# Reading an antibody interface with a ribonuclease P protein

The starting design is an antibody Fv against the ribonuclease P protein component from Microbacteriaceae. Its heavy chain (HC) sits mainly on an acidic loop, while its light chain (LC) spreads across neighbouring strands and the ends of two helices.

Target: MLAKANRLVRADDYRRLVRRGHRVATPHAVVYIAHSDDLRSPRFGFIVAKTVGIAADRNLVRRRLKALSFMAMSGVPAGTEIVIRALPGSAQAGWDILRSEIWDVLSGGVTRK

Starting design: VH: EVQLVESGGGLVQPGGSLRLSCAASGFTFSNNNAHWVRQAPGKGLEWVGLISLKSGKTIYDPKFQDRATISADNSKNTAYLQMNSLRAEDTAVYYCARGRLAYMDYWGQGTLVTVSS VL: DIQMTQSPSSLSASVGDRVTITCRASRDISIWLNWYQQKPGKAPKVLIYYANALYEGVPSRFSGSGSGTDYTLTISSLQPEDFATYYCLQYQKNHYTFGQGTKVEIK

Predicted structure:
Amino acid sequence: MLAKANRLVRADDYRRLVRRGHRVATPHAVVYIAHSDDLRSPRFGFIVAKTVGIAADRNLVRRRLKALSFMAMSGVPAGTEIVIRALPGSAQAGWDILRSEIWDVLSGGVTRK
Amino acid sequence: EVQLVESGGGLVQPGGSLRLSCAASGFTFSNNNAHWVRQAPGKGLEWVGLISLKSGKTIYDPKFQDRATISADNSKNTAYLQMNSLRAEDTAVYYCARGRLAYMDYWGQGTLVTVSS
Amino acid sequence: DIQMTQSPSSLSASVGDRVTITCRASRDISIWLNWYQQKPGKAPKVLIYYANALYEGVPSRFSGSGSGTDYTLTISSLQPEDFATYYCLQYQKNHYTFGQGTKVEIK
Repeated sequence: MLAKANRLVRADDYRRLVRRGHRVATPHAVVYIAHSDDLRSPRFGFIVAKTVGIAADRNLVRRRLKALSFMAMSGVPAGTEIVIRALPGSAQAGWDILRSEIWDVLSGGVTRK
Repeated sequence: EVQLVESGGGLVQPGGSLRLSCAASGFTFSNNNAHWVRQAPGKGLEWVGLISLKSGKTIYDPKFQDRATISADNSKNTAYLQMNSLRAEDTAVYYCARGRLAYMDYWGQGTLVTVSS
Repeated sequence: DIQMTQSPSSLSASVGDRVTITCRASRDISIWLNWYQQKPGKAPKVLIYYANALYEGVPSRFSGSGSGTDYTLTISSLQPEDFATYYCLQYQKNHYTFGQGTKVEIK
């Protein structure tokens, strides 16, 4: 769903975003935002730790966050780097609640439906 | 001591062209973006476009897309704005600004372009 | 295309007043909004980016807030150096649009 070119994969990038990125907290996620020095397509990273739940819960949340990032990507400025950290409760919150929270941060109604 | 200095303004006839320069100093030029923003006398700010000095990629406001070209020469620490088919409403102070994608933190003093016959 | 409308167009205030300036977008723009200050004859200066992040060196009396279509710049206690014109800038989808500006004048 989310293309490889739109993925943050390097541990250094994750550390930089978590340490120095602009932080926006929602009830079930923390979004870290920074920008690169070029105008590449937006890139996303995900942190879904054991505090979220069992492996099935973590896989479900990770899959949902990837899908939501793909849907929100058209509203995000080129060059933006984003890490989304799932919080406890995110597996139980459901799709609609996670979508509302992530859209309020990243896309704001640009792509409804 | 970051500095940006615009030059190349002046009087231009309708239908003519302008080529503005933005000479930069006091920072690593190629690690930044350069923006062009204009302001007609007594009016608000209008964004023209930007260039990534690292990749060379550009983004323009659609109203200038067909007649504006932003470029840079990293060896001279200089960004450029070329605009063609000038009209009276293109009369403005033209600013260049350094920034990252998210904001423009250092601006030049601006150069005035007057389009008049 | 996204249109940005600032209100008020101008206001008069005294030193020490709390000042609030609003930008309304024609549709939801999320956090992709900055605030700039411009004094007469000078280039603008960035105050706020990502809707509420304070640029380094900007006094803490400045703050940004908002979501969806409505965004606000607040000056908690107006100082003599704050009399200026203020602009919002949205940049969702790499479409950069300034508001028309709000002039803050001394009363």

All structures and binding results here come from computation, and none has been measured. Numbering is sequential along each chain, and residues without HC or LC belong to the target.

## The acidic loop and the central patch

Round 1 makes HC S52V and LC D28E. HC Ser52 hydrogen-bonds to the Asp37 backbone and rests on Leu39, while LC Asp28 lies against Gly108 and Gly109 and pairs with Arg112. The changes are predicted to impair binding. Valine touches Asp38 and Leu39 but has no hydroxyl for the hydrogen bond, and glutamate keeps the glycine contacts without the salt bridge. Either polar loss could be responsible.

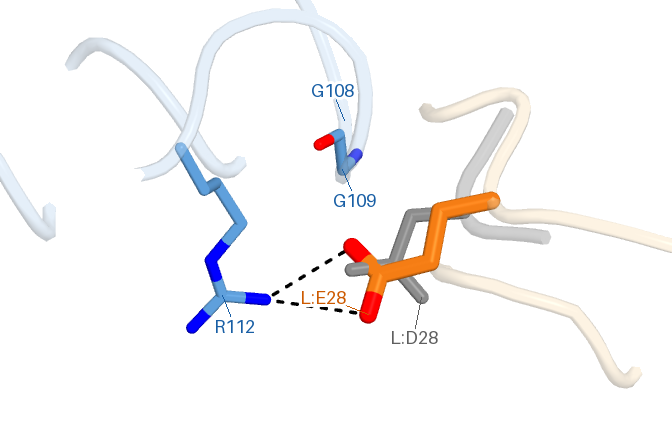
LC D28E beside Gly108, Gly109 and Arg112, with the old side chain gray, the new one orange and target residues blue. Each close-up shows one of several predicted models, with close polar atoms joined by dashes; some don't hold up in repeat predictions, and the text doesn't count them.

Round 2 combines HC S55T, LC Y91L and LC K93R. HC Ser55 grazes Asp38 and Leu39, LC Tyr91 rests on Pro77, and LC Lys93 meets Ser74 and Gly75, bonding backbone to backbone with the latter. This is predicted to impair binding severely. No reliable placement emerges, so blaming the lost ring over Pro77 is only a guess.

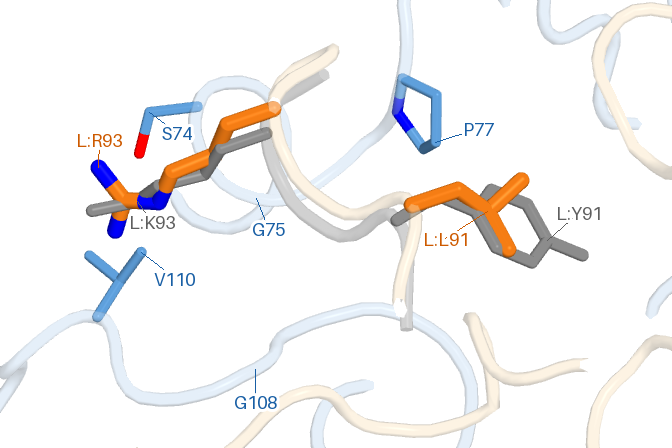
LC K93R and LC Y91L near Ser74, Gly75 and Pro77.

Round 3 tries HC K57L, HC L101H and LC Y50Q. HC Lys57 touches Leu39 and bonds to its backbone, HC Leu101 covers Pro77 through Gly79, and LC Tyr50 lies on His22 and Ile33. A large impairment of binding is predicted, and the binder's position is uncertain. Putting polar groups at two packing sites may contribute.

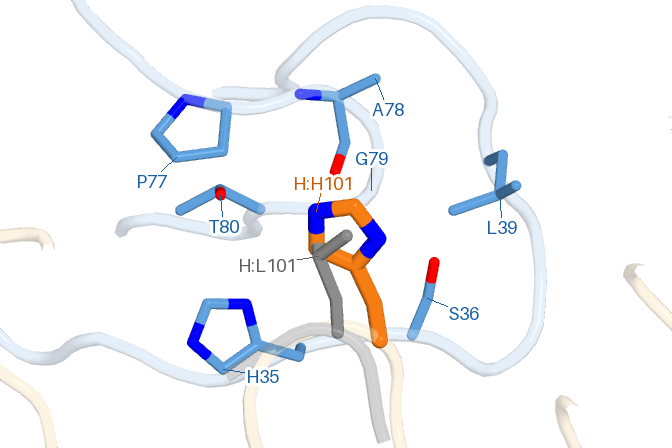
HC L101H among His35, Pro77, Ala78 and Gly79.

Round 4 brings HC T58V, HC R100S and LC N52S. HC Thr58 brushes Leu39, HC Arg100 leans on His35 and salt-bridges Asp37, and LC Asn52 hydrogen-bonds to His22. Predicted binding is about unchanged, and the start remains the running best. The valine has no steady partner and both serines only skim the target. A new hydrogen bond from LC Tyr50 to His35 may compensate, or the lost bonds may be worth little.

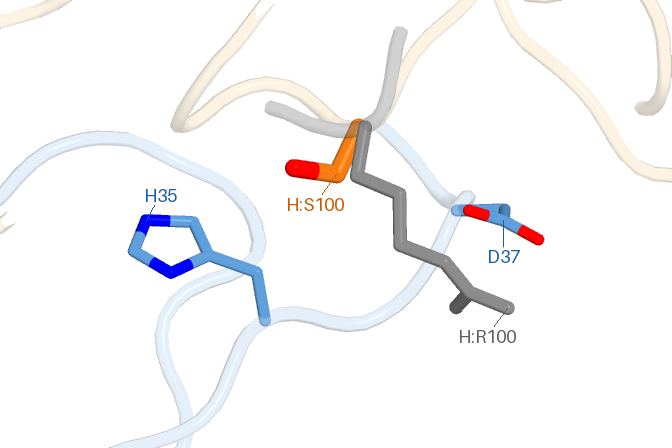
HC R100S next to His35 and Asp37.

Round 5 makes HC S55Y, at the fringe of Asp38 and Leu39, with LC Y50T and LC N52D, whose original residues share His22, the tyrosine also reaching Ile33. The set is predicted to impair binding sharply, with no trustworthy structure. As in round 3, LC Tyr50 loses its ring, which is suggestive, though neither round isolates it.

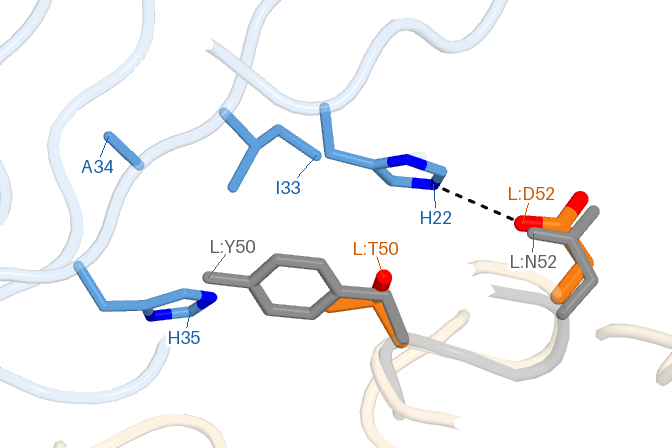
LC Y50T and LC N52D facing His22, Ile33 and His35.

Round 6 is HC Y103E alone, replacing a tyrosine that just reaches His35. It is predicted to impair binding. Glutamate makes similarly faint contact, but HC Arg100 lets go of His35 and Asp37, and HC Leu101 leaves Pro77. The added negative charge may distract the arginine or sit poorly near the acidic loop.

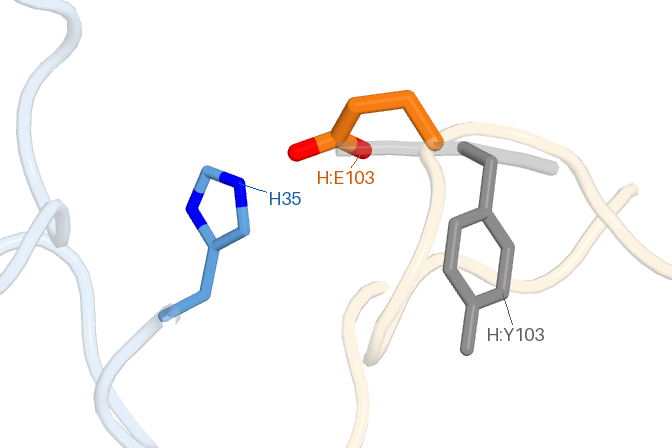
HC Y103E beside His35.

Round 7 groups HC R100L, LC I29N and LC Q92H. HC Arg100 holds His35 and Asp37, LC Ile29 has no stable target contact, and LC Gln92 touches Gly75 and bonds to the Ser107 backbone. Predicted binding is greatly impaired, and the new contacts cannot be read reliably. Since round 4 tolerates losing the arginine, the salt bridge alone is an unlikely explanation. Asparagine might unsettle LC position 29, which usually anchors its loop from within.

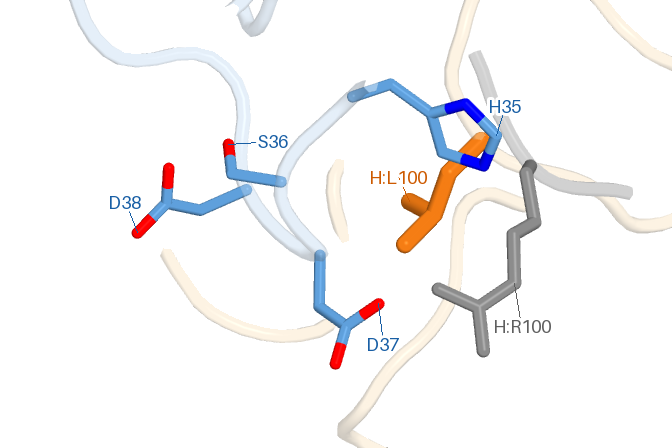
HC R100L near His35 and Asp37, with the variant superimposed on the earlier design's pose.

## The third HC loop and the helix ending at Leu106

Round 8 pairs HC N32S with HC L101K. HC Asn32 has no consistent target partner, and HC Leu101 covers Pro77 through Gly79. The pair is predicted to improve binding and becomes the running best. HC Ser32 grazes Asp37, while HC Lys101 trades the leucine's packing for a hydrogen bond from its own backbone to Asp37. A positive charge plausibly suits this acidic neighbourhood, although the two changes cannot be separated. Across the interface, the contacts of LC Ser30 rearrange.

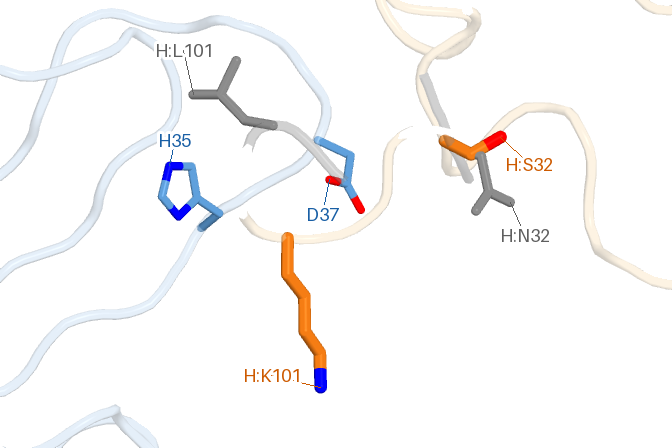
HC L101K and HC N32S near His35 and Asp37, with the old binder superimposed on the new pose.

Round 9 makes LC S30G. The serine at this stage rests on Leu106 and hydrogen-bonds to the backbones of Trp103 and Ser107. The change is predicted to improve binding greatly and is carried forward. Glycine itself hardly touches the target, but its neighbour LC Ile31 now packs against Ile33 and bonds backbone to backbone with Val105. Removing the side chain probably lets the loop settle against the helix end.

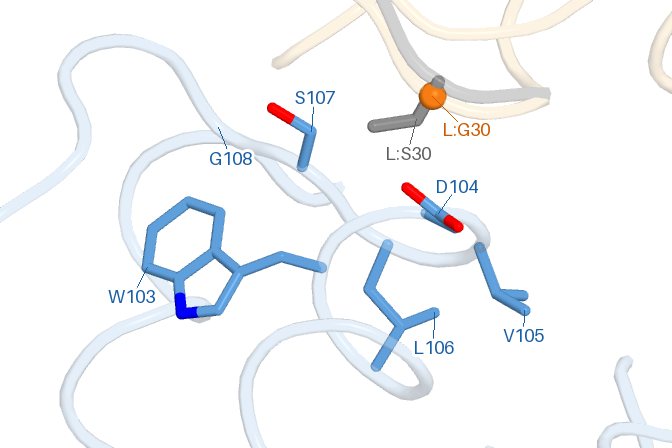
LC S30G alongside the stretch from Trp103 to Gly108.

Round 10 tries LC G30Y and LC N94I. LC Gly30 skims Asp104, Val105 and Ser107, while LC Asn94 sits on Pro77 and Ala78 and bonds to the Ala78 backbone. The prediction is heavily impaired binding. The binder shifts, tyrosine makes only glancing contact, and the new isoleucine finds no steady partner. LC Ile31 leaves Ile33, and the Asp37 salt bridge breaks. Crowding and the lost hydrogen bond are both plausible causes.

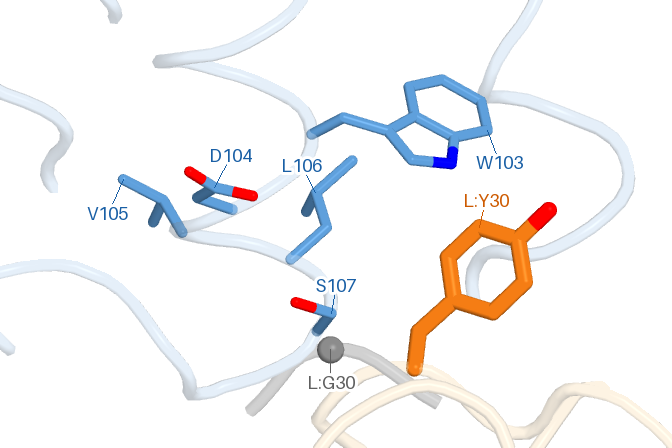
LC G30Y beside Trp103, Leu106 and Ser107.

Round 11 makes HC N31S, where asparagine lightly brushes Asp37. Predicted binding holds level, so the change is not kept. Serine brushes Asp37 too, suggesting a peripheral position.

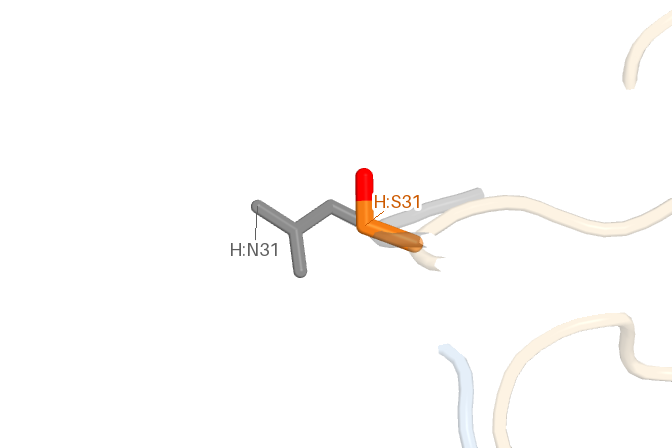
HC N31S, with no target residue near enough to draw.

## Around Asp104, Val110 and the strands

Round 12 combines HC N33S, LC A51R and LC K93N. HC Asn33 grazes Asp37 and Leu39, LC Ala51 has no stable contact, and LC Lys93 holds Ser74 and Gly75. Together they are predicted to improve binding, and all three enter the running best. HC Ser33 has no steady partner, but LC Arg51 forms a salt bridge with Asp104 and bonds to its backbone. LC Asn93 keeps the lysine's contacts and adds Val110, which LC Arg27 and LC Gln92 now also touch. Arginine suits an acidic residue near a helix's carboxyl end, though the Val110 packing may matter as much.

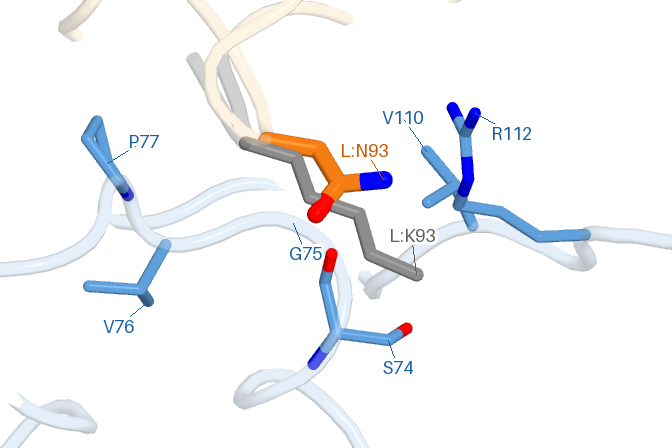
LC K93N among Ser74, Gly75 and Val110.

Round 13 makes HC L50V and LC Y91W, at residues resting on Leu39 and Pro77 respectively. Binding is predicted to stay much the same, and the running best stands. Valine scarcely reaches Leu39, while tryptophan keeps Pro77 and adds His35, so a loss and a gain may cancel.

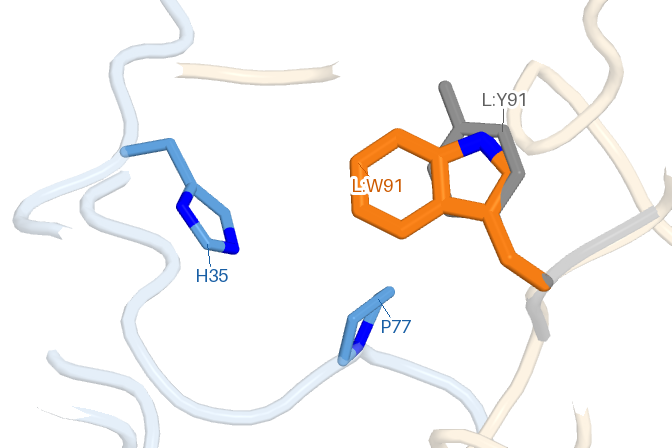
LC Y91W with His35 and Pro77.

Round 14 tries LC Y50F and LC N52H. The tyrosine lies on His22 and Ile33, and the asparagine now only skims His22. There is no clear change in predicted binding, and neither is kept. Phenylalanine preserves the packing, suggesting that the ring matters more than the hydroxyl. The new histidine packs and hydrogen-bonds with His22, perhaps offset by HC contacts lost at Leu39 and His35.

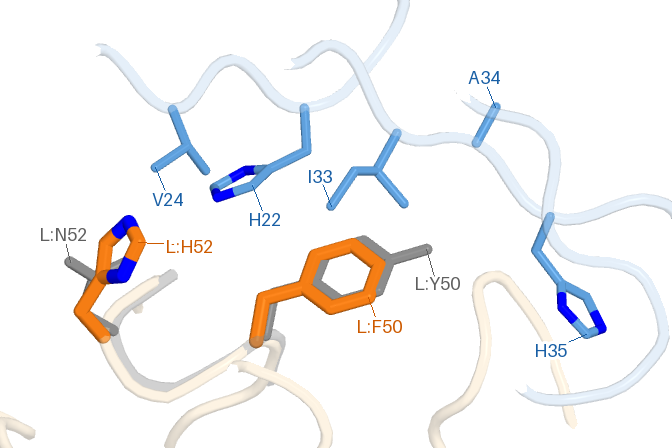
LC Y50F and LC N52H facing His22 and Ile33.

Round 15 is LC G30N alone, where glycine lightly touches Asp104 through Ser107. It is predicted to impair binding strongly. Asparagine bonds to the Trp103 backbone and meets Leu106 and Ser107, and LC Asp28 regains Arg112, yet LC Arg27, LC Gln92 and LC Asn93 all lose Val110. Taken with serine and tyrosine, this suggests that a side chain here costs its neighbours a better fit, even when it makes contacts of its own.

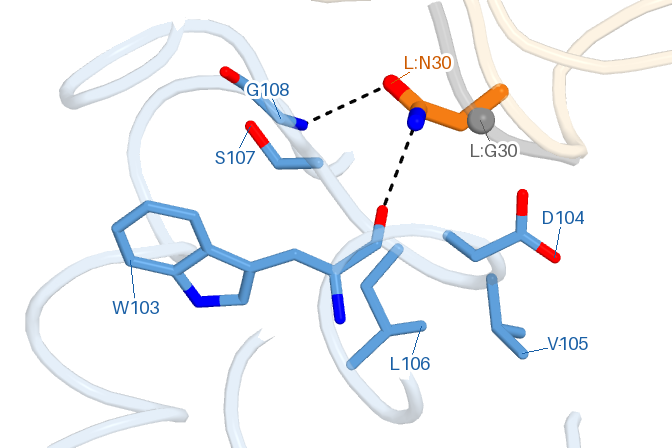
LC G30N beside Trp103, Leu106 and Ser107.

## The second HC loop and the interface rim

Round 16 groups HC S32D, HC S52I and LC R27K. HC Ser32 grazes Asp37, HC Ser52 bonds to the Asp37 backbone and touches Asp38 and Leu39, and LC Arg27 rests on Val110. The group is predicted to impair binding. The new aspartate puts like charge beside Asp37, isoleucine packs without the hydrogen bond, and lysine loses Val110. Each could hurt, and the lost hydroxyl echoes round 1.

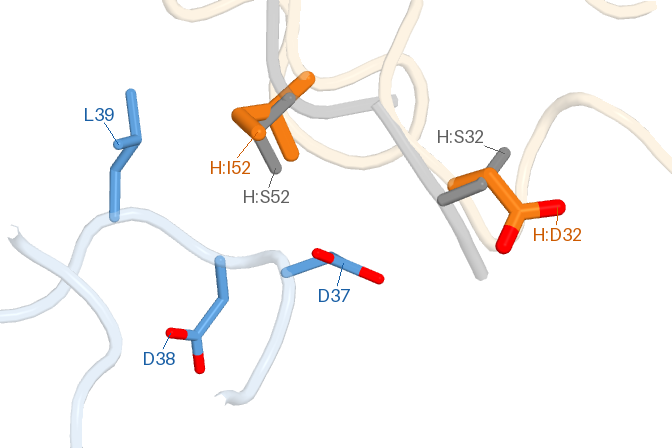
HC S52I and HC S32D around Asp37, Asp38 and Leu39.

Round 17 makes HC K57D, replacing a lysine that lies against Leu39. Predicted binding is essentially unaffected, and the lysine stays. Aspartate only grazes Asp38 and Leu39, so this site may be exposed enough to tolerate a charge reversal.

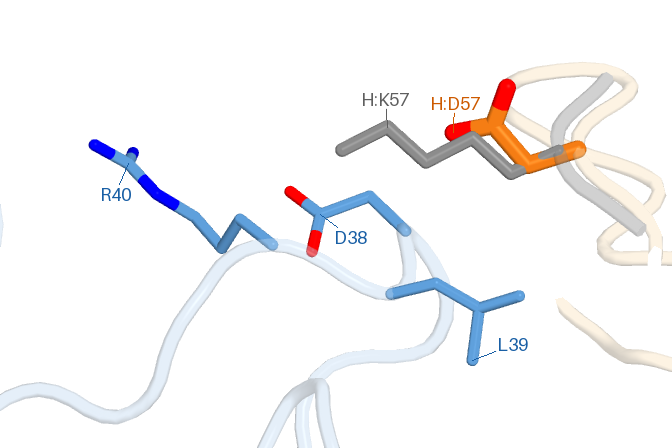
HC K57D near Asp38, Leu39 and Arg40.

Round 18 makes LC I29L, where isoleucine just brushes Ser107. It leaves predicted binding about where it is and is not adopted. Leucine makes the same faint contact and presumably supports the loop similarly.

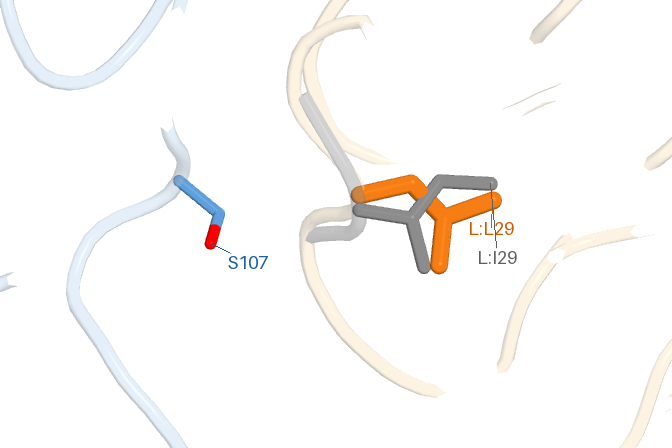
LC I29L beside Ser107.

## The whole interface

The overall best is the design from round 12, carrying HC N32S, N33S and L101K with LC S30G, A51R and K93N. These changes are predicted to improve binding greatly over the start, and the interface is modelled with confidence.

Final design: VH: EVQLVESGGGLVQPGGSLRLSCAASGFTFSNSSAHWVRQAPGKGLEWVGLISLKSGKTIYDPKFQDRATISADNSKNTAYLQMNSLRAEDTAVYYCARGRKAYMDYWGQGTLVTVSS VL: DIQMTQSPSSLSASVGDRVTITCRASRDIGIWLNWYQQKPGKAPKVLIYYRNALYEGVPSRFSGSGSGTDYTLTISSLQPEDFATYYCLQYQNNHYTFGQGTKVEIK

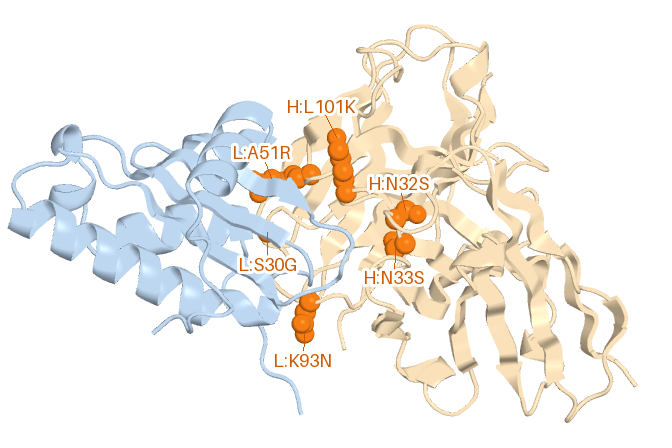
The whole final complex, with the target pale blue, the binder pale orange and side chains that differ from the start as orange spheres.

The predictions most clearly favor glycine at LC 30, which appears to let LC Ile31 reach Ile33 and the Val105 backbone. Next door, LC Trp32 packs among Ile33, Val76, Pro77, Thr80 and Leu106, although no round tests it. Aromatic rings seem preferred at LC 50, over His22 and Ile33, and at LC 91, over Pro77. Neutral polar residues at LC 92 to 94 follow Gly75, Ala78 and Val110, and arginine at LC 51 complements Asp104.

On the acidic loop, the predictions favor a small hydrogen-bonding residue at HC 52 and lysine at HC 101, with HC Leu50 and HC Ile59 against Leu39. HC Arg100 pairs with Asp37 but appears replaceable by serine. Most of these preferences come from grouped changes and remain tentative, while HC 31 and HC 57 tolerate their single changes.

The designs with the best predicted binding avoid a side chain at LC 30, acidic residues at HC 32 and HC 103, branched hydrophobic residues at HC 52, and loss of the rings at LC 50 and LC 91.